Target, the hydrogenase maturation protease from Ammonifex: MAKEAAVIGIGDLFRRDAGLGSWAVDFLSQEELSAHVELVDLGTGIGNLDTYLHRHKYLLLVQAWPKGNSPGRICRLGPEGVARLLAGKEIRFASFCFSPFSLFQDTLAYLRTMYRLGIVRGRVSLVGVEPKDLSPGMGLSLPVQRALRRLLRLIHRDLEERGFLPPKSSVVVPLRSYCFGRFGHRI

Starting binder, a nanobody (VHH): QVQLQESGGGLVQAGGSLRLSCTASGRTISRYTIGWFRQAPGKDREFVAAIYSDDGSTDNAGSVKGRFTISRDNAKNTVYLQMNSLKPEDTAVYYCAATRINGSYFSGFYRYWGQGTQVTVSS

Co-folded model of the target and the binder:
Amino acid sequence: MAKEAAVIGIGDLFRRDAGLGSWAVDFLSQEELSAHVELVDLGTGIGNLDTYLHRHKYLLLVQAWPKGNSPGRICRLGPEGVARLLAGKEIRFASFCFSPFSLFQDTLAYLRTMYRLGIVRGRVSLVGVEPKDLSPGMGLSLPVQRALRRLLRLIHRDLEERGFLPPKSSVVVPLRSYCFGRFGHRI
Amino acid sequence: QVQLQESGGGLVQAGGSLRLSCTASGRTISRYTIGWFRQAPGKDREFVAAIYSDDGSTDNAGSVKGRFTISRDNAKNTVYLQMNSLKPEDTAVYYCAATRINGSYFSGFYRYWGQGTQVTVSS
């Protein structure tokens, strides 16, 4: 039986900071919250997002968010902010249009379609980090690595506040053991 | 944590069939996504198939679609890879691996690995 909430990592592991979403999900899989919410590495497969929109009551999408701000800046929109954005009502977000080849733009276009079909309302949050480096290669740039601990804590708090995590169930794996070093995560 | 043991490898003629088993101990196998990976000499490890922890849905690499079937028997704490219509290019060491992440084909996100079992397909 599917869990009520899912954290969906969206990104390209082979484009440095564009892999943020996949890395975030990998780090969360080491924490106790993985027993309570679904963790998904969607990669660049945005077209599969509808499966999860139908399966779960709440989705938290994690992705690099290239808005042109300082690298490492964390950005978030809760379900009301997302709904306003998808309805064309979120002015601040609209003023940060990204390049036409941005995976983030593809995510927004897809969500707008699902919004018009009545599927998305009140069910989706977006969180992300401003990237520094989107060139070919694996691993996160230093500013994005530094932001990752804060991002993971925000994700945990969001799920806890919404009742998807037990109040006493919190184990935090040290971010430094996973954010630095090698090409690719090994098991 | 979970410990995985493969079995069922061996030598088989092209066109033949083989069933690999991945038995878990220490933890319940259905709590994990179980993936099969293979590595031929001199090649990178490649994704073969996975069965997901959520609804038990499965996914196969394109190179084995229609020939290989992954399944799970929770009572035996075991995942199977049924390999039919085997070809010499299927020759490799086959590994089962476990992760708590659904959807990933990236071997680096699988935390627990078996020792591997050799499959050799002669023509």
């Amino acid at each position: 039986m599917a869990k009520e909430a899912a954290v969906i990592g969206i990104g390209d592991l082979f484009r440095r900071d564009a892999g943020l979403g996949s890395w975030a999900v990998d780090f969360l899989s080491q924490e106790e919250l993985s027993a309570h919410v679904e963790l998904v590495d969607l990669g660049t497969g945005i077209g599969n997002l509808d499966t999860y929109l139908h399966r779960h009551k709440y989705l938290l999408l994690v992705q690099a968010w290239p808005k042109g701000n300082s690298p490492g800046r964390i950005c978030r929109l809760g379900p009301e902010g997302v709904a306003r954005l998808l309805a064309g009502k979120e002015i601040r977000f609209a003023s940060f249009c990204f390049s036409p080849f941005s995976l983030f733009q593809d995510t927004l276009a897809y969500l707008r379609t699902m919004y018009r079909l009545g599927i998305v309302r009140g069910r989706v949050s977006l969180v992300g980090v401003e990237p520094k480096d989107l060139s070919p290669g694996m691993g996160l740039s230093l500013p994005v690595q530094r932001a990752l601990r804060r991002l993971l804590r925000l994700i945990h708090r969001d799920l806890e506040e919404r009742g998807f995590l037990p109040p006493k169930s919190s184990v935090v794996v040290p971010l430094r053991s996973y954010c630095f070093g090698r090409f690719g995560h090994r098991i | 944590q979970v410990q995985l043991q493969e079995s069922g490898g061996g030598l088989v003629q092209a066109g033949g069939s083989l069933r690999l088993s991945c038995t878990a101990s220490g933890r319940t196998i259905s709590r994990y996504t179980i993936g099969w990976f293979r590595q031929a000499p001199g090649k990178d490890r490649e994704f073969v198939a996975a069965i997901y922890s959520d609804d038990g849905s499965t996914d196969n690499a394109g190179s084995v679609k229609g020939r290989f079937t992954i399944s799970r028997d929770n009572a035996k704490n075991t995942v199977y890879l049924q390999m039919n219509s085997l070809k010499p290019e299927d020759t490799a060491v086959y590994y089962c691996a476990a992760t708590r992440i659904n959807g990933s084909y990236f071997s680096g996100f699988y935390r627990y690995w078996g020792q591997g079992t050799q499959v050799t397909v002669s023509s």

Residues are numbered sequentially along each chain, without an antibody numbering scheme. The site included the target's helical S22, W23, D26, Q30 and R55, a strand from E38 to D41, and loop residues L13 and M138. The nanobody, which served as the first lead, reached it mainly through CDR3, with some help from CDR2. Every structure and binding outcome here was computed rather than measured.

## Candidate 1

With D to P at position 54, A to M at 98, F to R at 109 and R to L at 111, the binder was predicted to bind far less strongly. No reliable pose emerged. In CDR3, F109 had rested against the target's L13, S22, W23 and D26, and R111 against Q30. Placing a charge beside leucine and tryptophan was plausibly costly, but the swaps could not be judged separately.

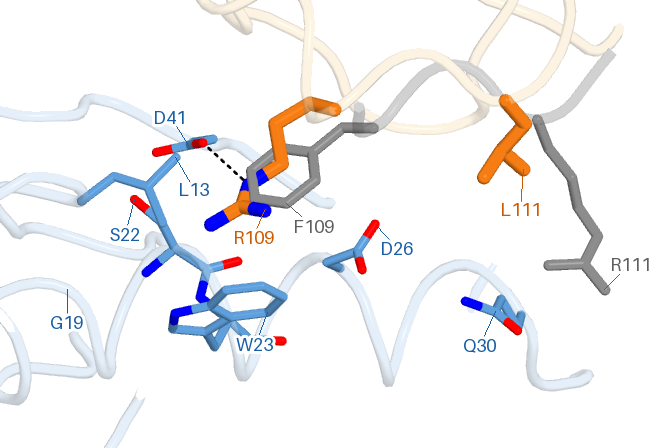
F to R at 109 and R to L at 111 near target L13, W23, D26 and Q30, with old side chains gray, new ones orange and target residues blue. Each close-up shows one of several predicted models, with close polar atoms joined by dashes; some don't hold up in repeat predictions, and the text doesn't count them.

## Candidate 2

The variant with A to W at position 98, R to P at 100, S to Y at 104 and F to S at 106 was a far worse predicted binder than the current lead. It had no dependable pose. These CDR3 swaps removed side chains that had hydrogen-bonded to the target's S34 (R100) and D41 (S104), along with the F106 ring that covered L13 and M138. Any of them could have contributed.

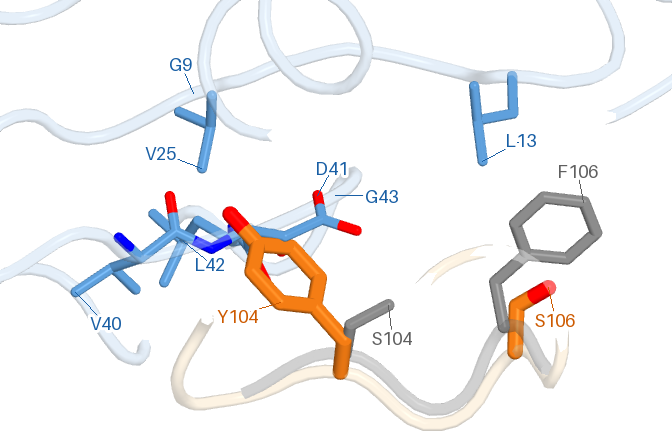
S to Y at 104 and F to S at 106, overlaid on the earlier pose near target L13, V40 and D41.

## Candidate 3

For Y to F at position 110, predicted binding fell sharply. This CDR3 tyrosine had no steady target contact, yet without its hydroxyl the complex could not be placed confidently. The contacts did not explain the loss.

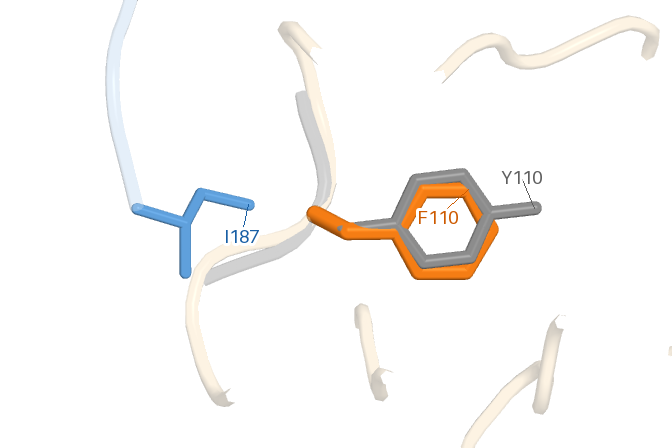
Y to F at 110, overlaid on the earlier pose near target I187.

## Candidate 4

Given G to L at position 108, the binder was expected to hold the target far less strongly. G108 had made no lasting contact, and the variant lacked a credible pose. Glycine permits tight turns and takes little room, so leucine may have distorted or crowded CDR3.

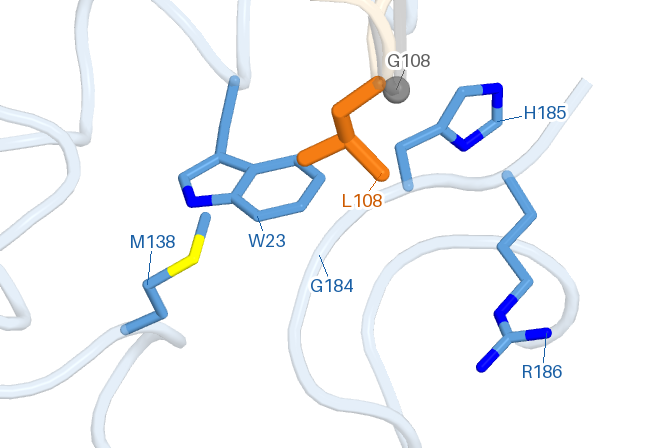
G to L at 108, overlaid on the earlier pose near target W23, M138 and H185.

## Candidate 5

The variant with T to P at position 28 and I to V at 29 was about as good a predicted binder as the current lead. Neither CDR1 position touched the target steadily before or after, which fitted the neutral result. The starting design remained the lead.

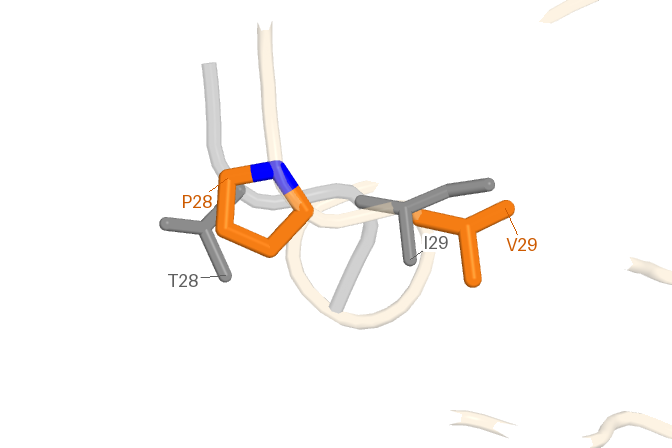
T to P at 28 and I to V at 29, with no target residue close enough to draw.

## Candidate 6

With N to E at position 102 and F to I at 106, computed binding dropped steeply. No convincing pose remained. The binder's N102 had hydrogen-bonded to the target's E38 and paired backbone to backbone with L39 and D41. Glutamate may have been repelled by this acidic strand, while isoleucine may have covered L13 and M138 less well.

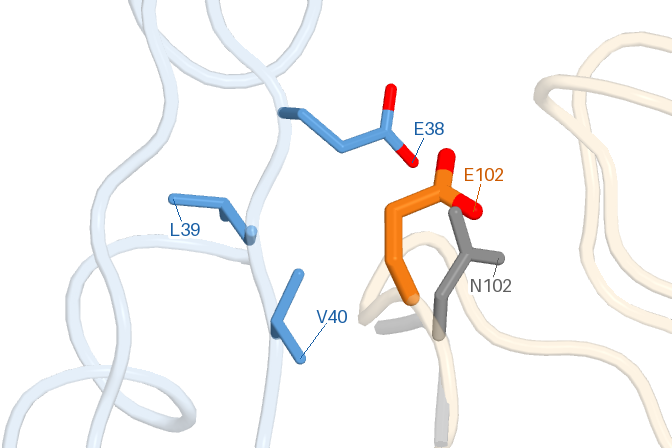
N to E at 102, overlaid on the earlier pose near target E38, L39 and V40.

## Candidate 7

With D to G at position 54 and R to K at 100, the binder was predicted to bind more strongly. In CDR2, D54 had formed a salt bridge with the target's R55 but sat close to the like-charged E38; glycine did neither. K100 only grazed the target's S29, S34 and L39, giving up the hydrogen bond to S34, while the binder's I101 gained packing on V40. Relief of repulsion may have helped, though neither swap was tested alone. Both entered the current lead.

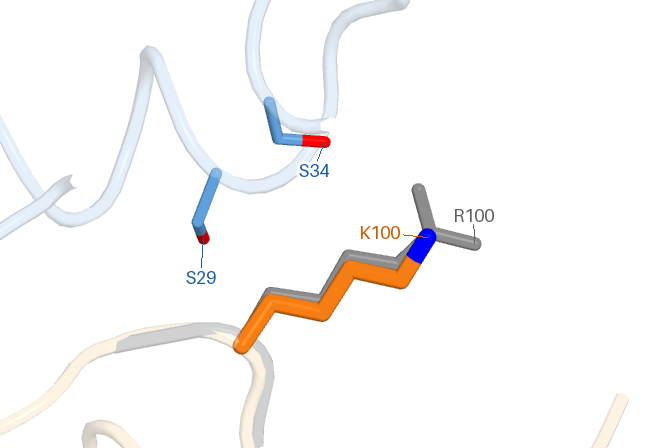
R to K at 100 near target S29 and S34.

## Candidate 8

The variant with G to N at position 54 and G to L at 103 was a worse predicted binder than the current lead. It adopted a different pose, in which N54 brushed the target's M138. G103 had barely met D41, whereas L103 lay against W23, F27, G139, L140 and Q145. The new hydrophobic contacts apparently did not compensate for leaving the original arrangement.

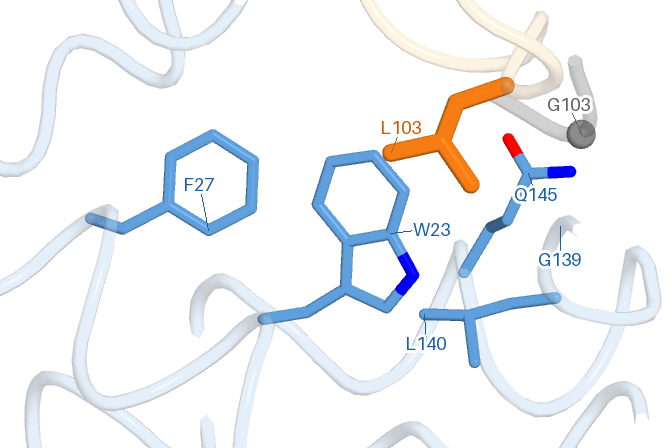
G to L at 103, with the old binder overlaid on the new pose near target W23, F27 and L140.

## Candidate 9

For F to L at position 106, predicted binding went far down. Leucine still touched the target's L13 but no longer reached M138. The binder's S104 also lost its hydrogen bond and packing with D41, and F109 lost W23. The larger ring therefore seemed to brace its CDR3 neighbours as well as fill its own space.

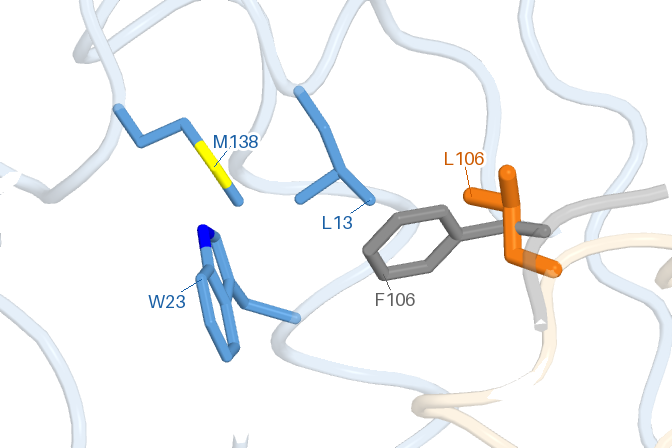
F to L at 106 near target L13, W23 and M138.

## Candidate 10

Given R to L at position 111, the binder was expected to bind far less strongly. In the current lead, R111 had formed a salt bridge with the target's D26 and leaned on Q30. Leucine could offer no charge to this polar helix face, a likely reason that no trustworthy pose was found.

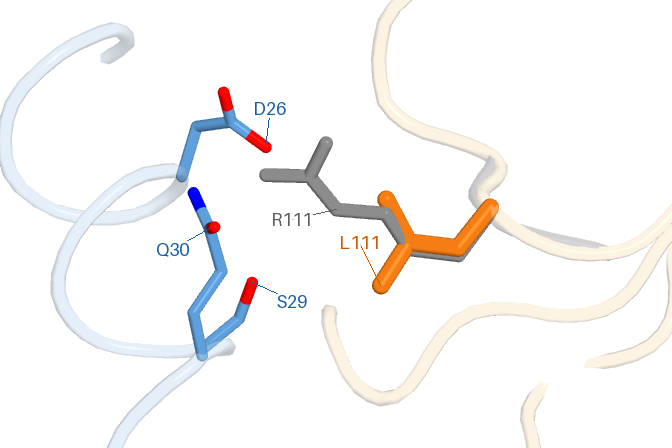
R to L at 111, overlaid on the earlier pose near target D26, S29 and Q30.

## Candidate 11

The variant with N to W at position 102 and F to Y at 109 was a far poorer predicted binder than the current lead. Its pose was unresolved. Tryptophan may have been too bulky where N102 paired with the target strand. Alternatively, the added hydroxyl may have fitted poorly where F109 nestled among the target's L13, S22, W23, D26 and D41.

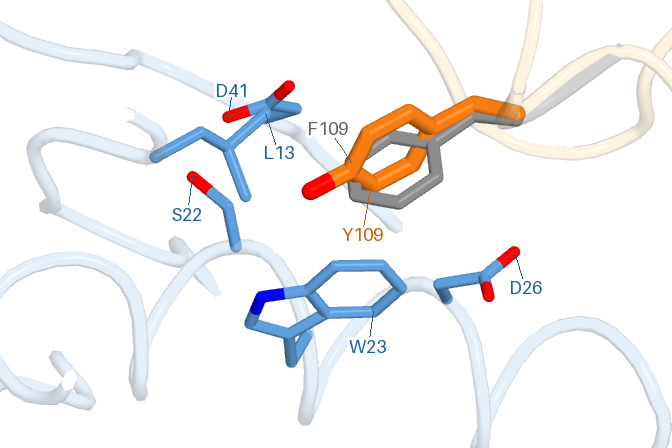
F to Y at 109, overlaid on the earlier pose near target L13, S22, W23, D26 and D41.

## Candidate 12

With G to E at position 54, N to H at 102, S to A at 104 and R to Y at 111, computed binding declined greatly. No pose was reliable. The swaps returned an acid to position 54, removed the hydroxyl that bonded to the target's D41 and took away the charge facing D26, so no single cause stood out.

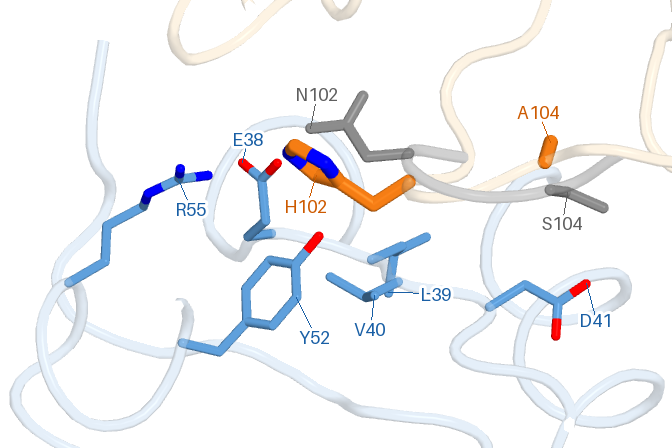
N to H at 102 and S to A at 104, overlaid on the earlier pose near target E38, D41 and Y52.

## Candidate 13

With S to R at position 104, the binder was predicted to bind far less strongly. Arginine still packed on the target's D41 and replaced serine's hydrogen bond with a salt bridge. Charge pairing was evidently not enough, perhaps because this position suited a small side chain.

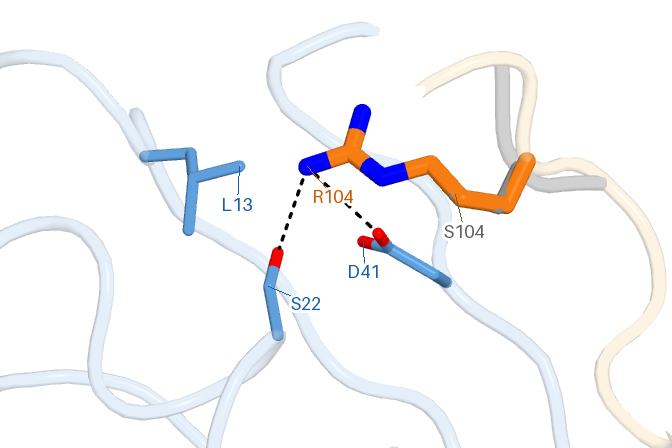
S to R at 104 near target L13, S22 and D41.

## Candidate 14

The variant with N to H at position 102 and S to H at 104 was a far worse predicted binder than the current lead. H102 kept the backbone pairing, packed on the target's E38, V40 and Y52, and hydrogen-bonded to Y52 instead of E38. H104 still bonded to D41, but the binder's F109 lost contact with that residue. The rings may have crowded the loop despite their own contacts.

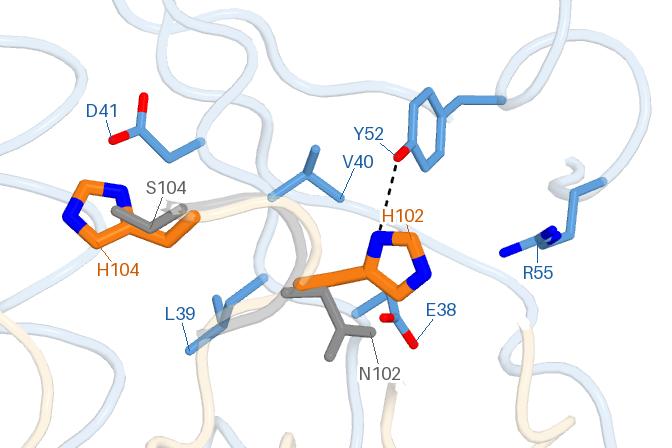
N to H at 102 and S to H at 104, with the old binder overlaid on the new pose near target E38, D41 and Y52.

## Candidate 15

For Y to N at position 52, predicted binding rose. Neither side chain at this CDR2 position touched the target steadily, so the contacts left the gain unexplained. The swap joined the current lead.

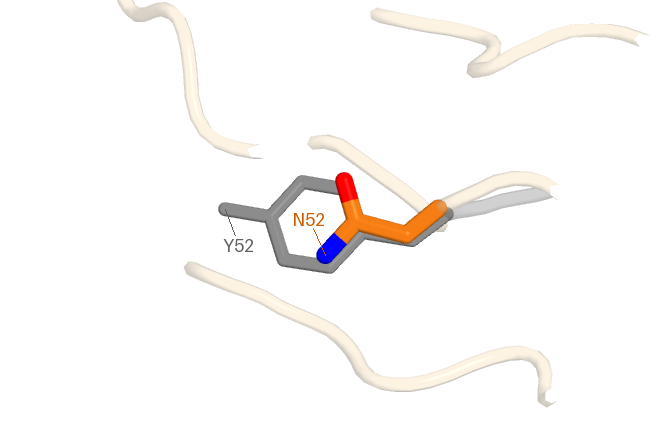
Y to N at binder position 52, with no target residue close enough to draw.

## Candidate 16

Given S to A at position 53, N to T at 102, S to T at 104 and Y to R at 105, the binder was expected to bind more strongly. T102 preserved the backbone pairing and the contacts with the target's E38, and added packing on V40 and Y52, although the binder's I101 lost V40. T104 retained the hydrogen bond to D41, while positions 53 and 105 remained without steady contacts. Threonine is compact, carries a hydroxyl and favors strands, which plausibly suited this site, but no swap was isolated. All were kept.

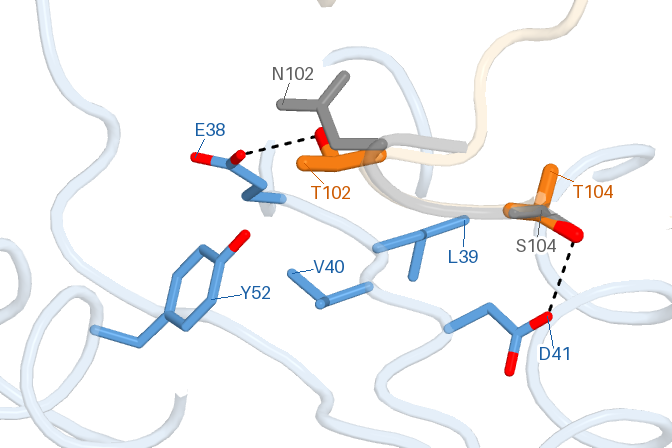
N to T at 102 and S to T at 104, with the old binder overlaid on the new pose near target E38, V40, D41 and Y52.

## The final design and the site's preferences

Candidate 16 was the best overall, with a confidently modelled interface and far better predicted binding than the start. It carried N52, A53, G54, K100, T102, T104 and R105.

Final sequence: QVQLQESGGGLVQAGGSLRLSCTASGRTISRYTIGWFRQAPGKDREFVAAINAGDGSTDNAGSVKGRFTISRDNAKNTVYLQMNSLKPEDTAVYYCAATKITGTRFSGFYRYWGQGTQVTVSS

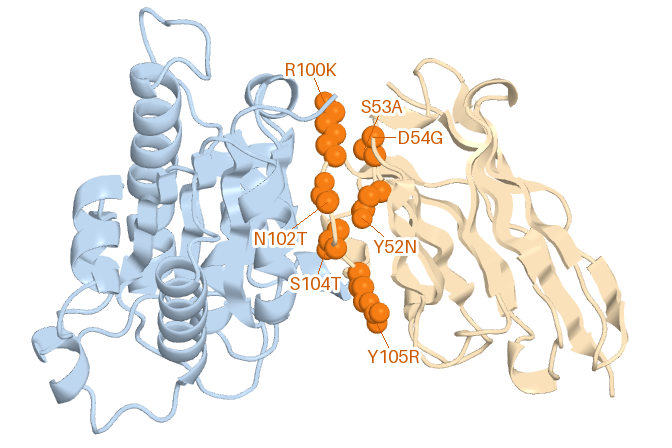
The final complex, with the target pale blue, the binder pale orange and side chains differing from the start as orange spheres.

The predictions favored a CDR3 paired with the target's L39 and D41 backbone, with small polar side chains at binder positions 102 and 104 bonding to E38 and D41. Around these, I101 packed on the target's V25, D26, S29 and D41, F106 on L13, M138 and H185, and F109 on L13, S22, W23, D26 and D41. They also favored keeping R111 beside the target's Q30, and the binder's D55 retained its salt bridge with the target's R55 in the final model.

Swaps to avoid, by the same predictions, were large residues at 104, a smaller hydrophobe at 106, and leucine at 108 or 111. Y110 was worth preserving despite having no steady contact. Bulky or acidic residues at 102, leucine at 103 and replacements for F109 also fared poorly, though only in combination with other swaps.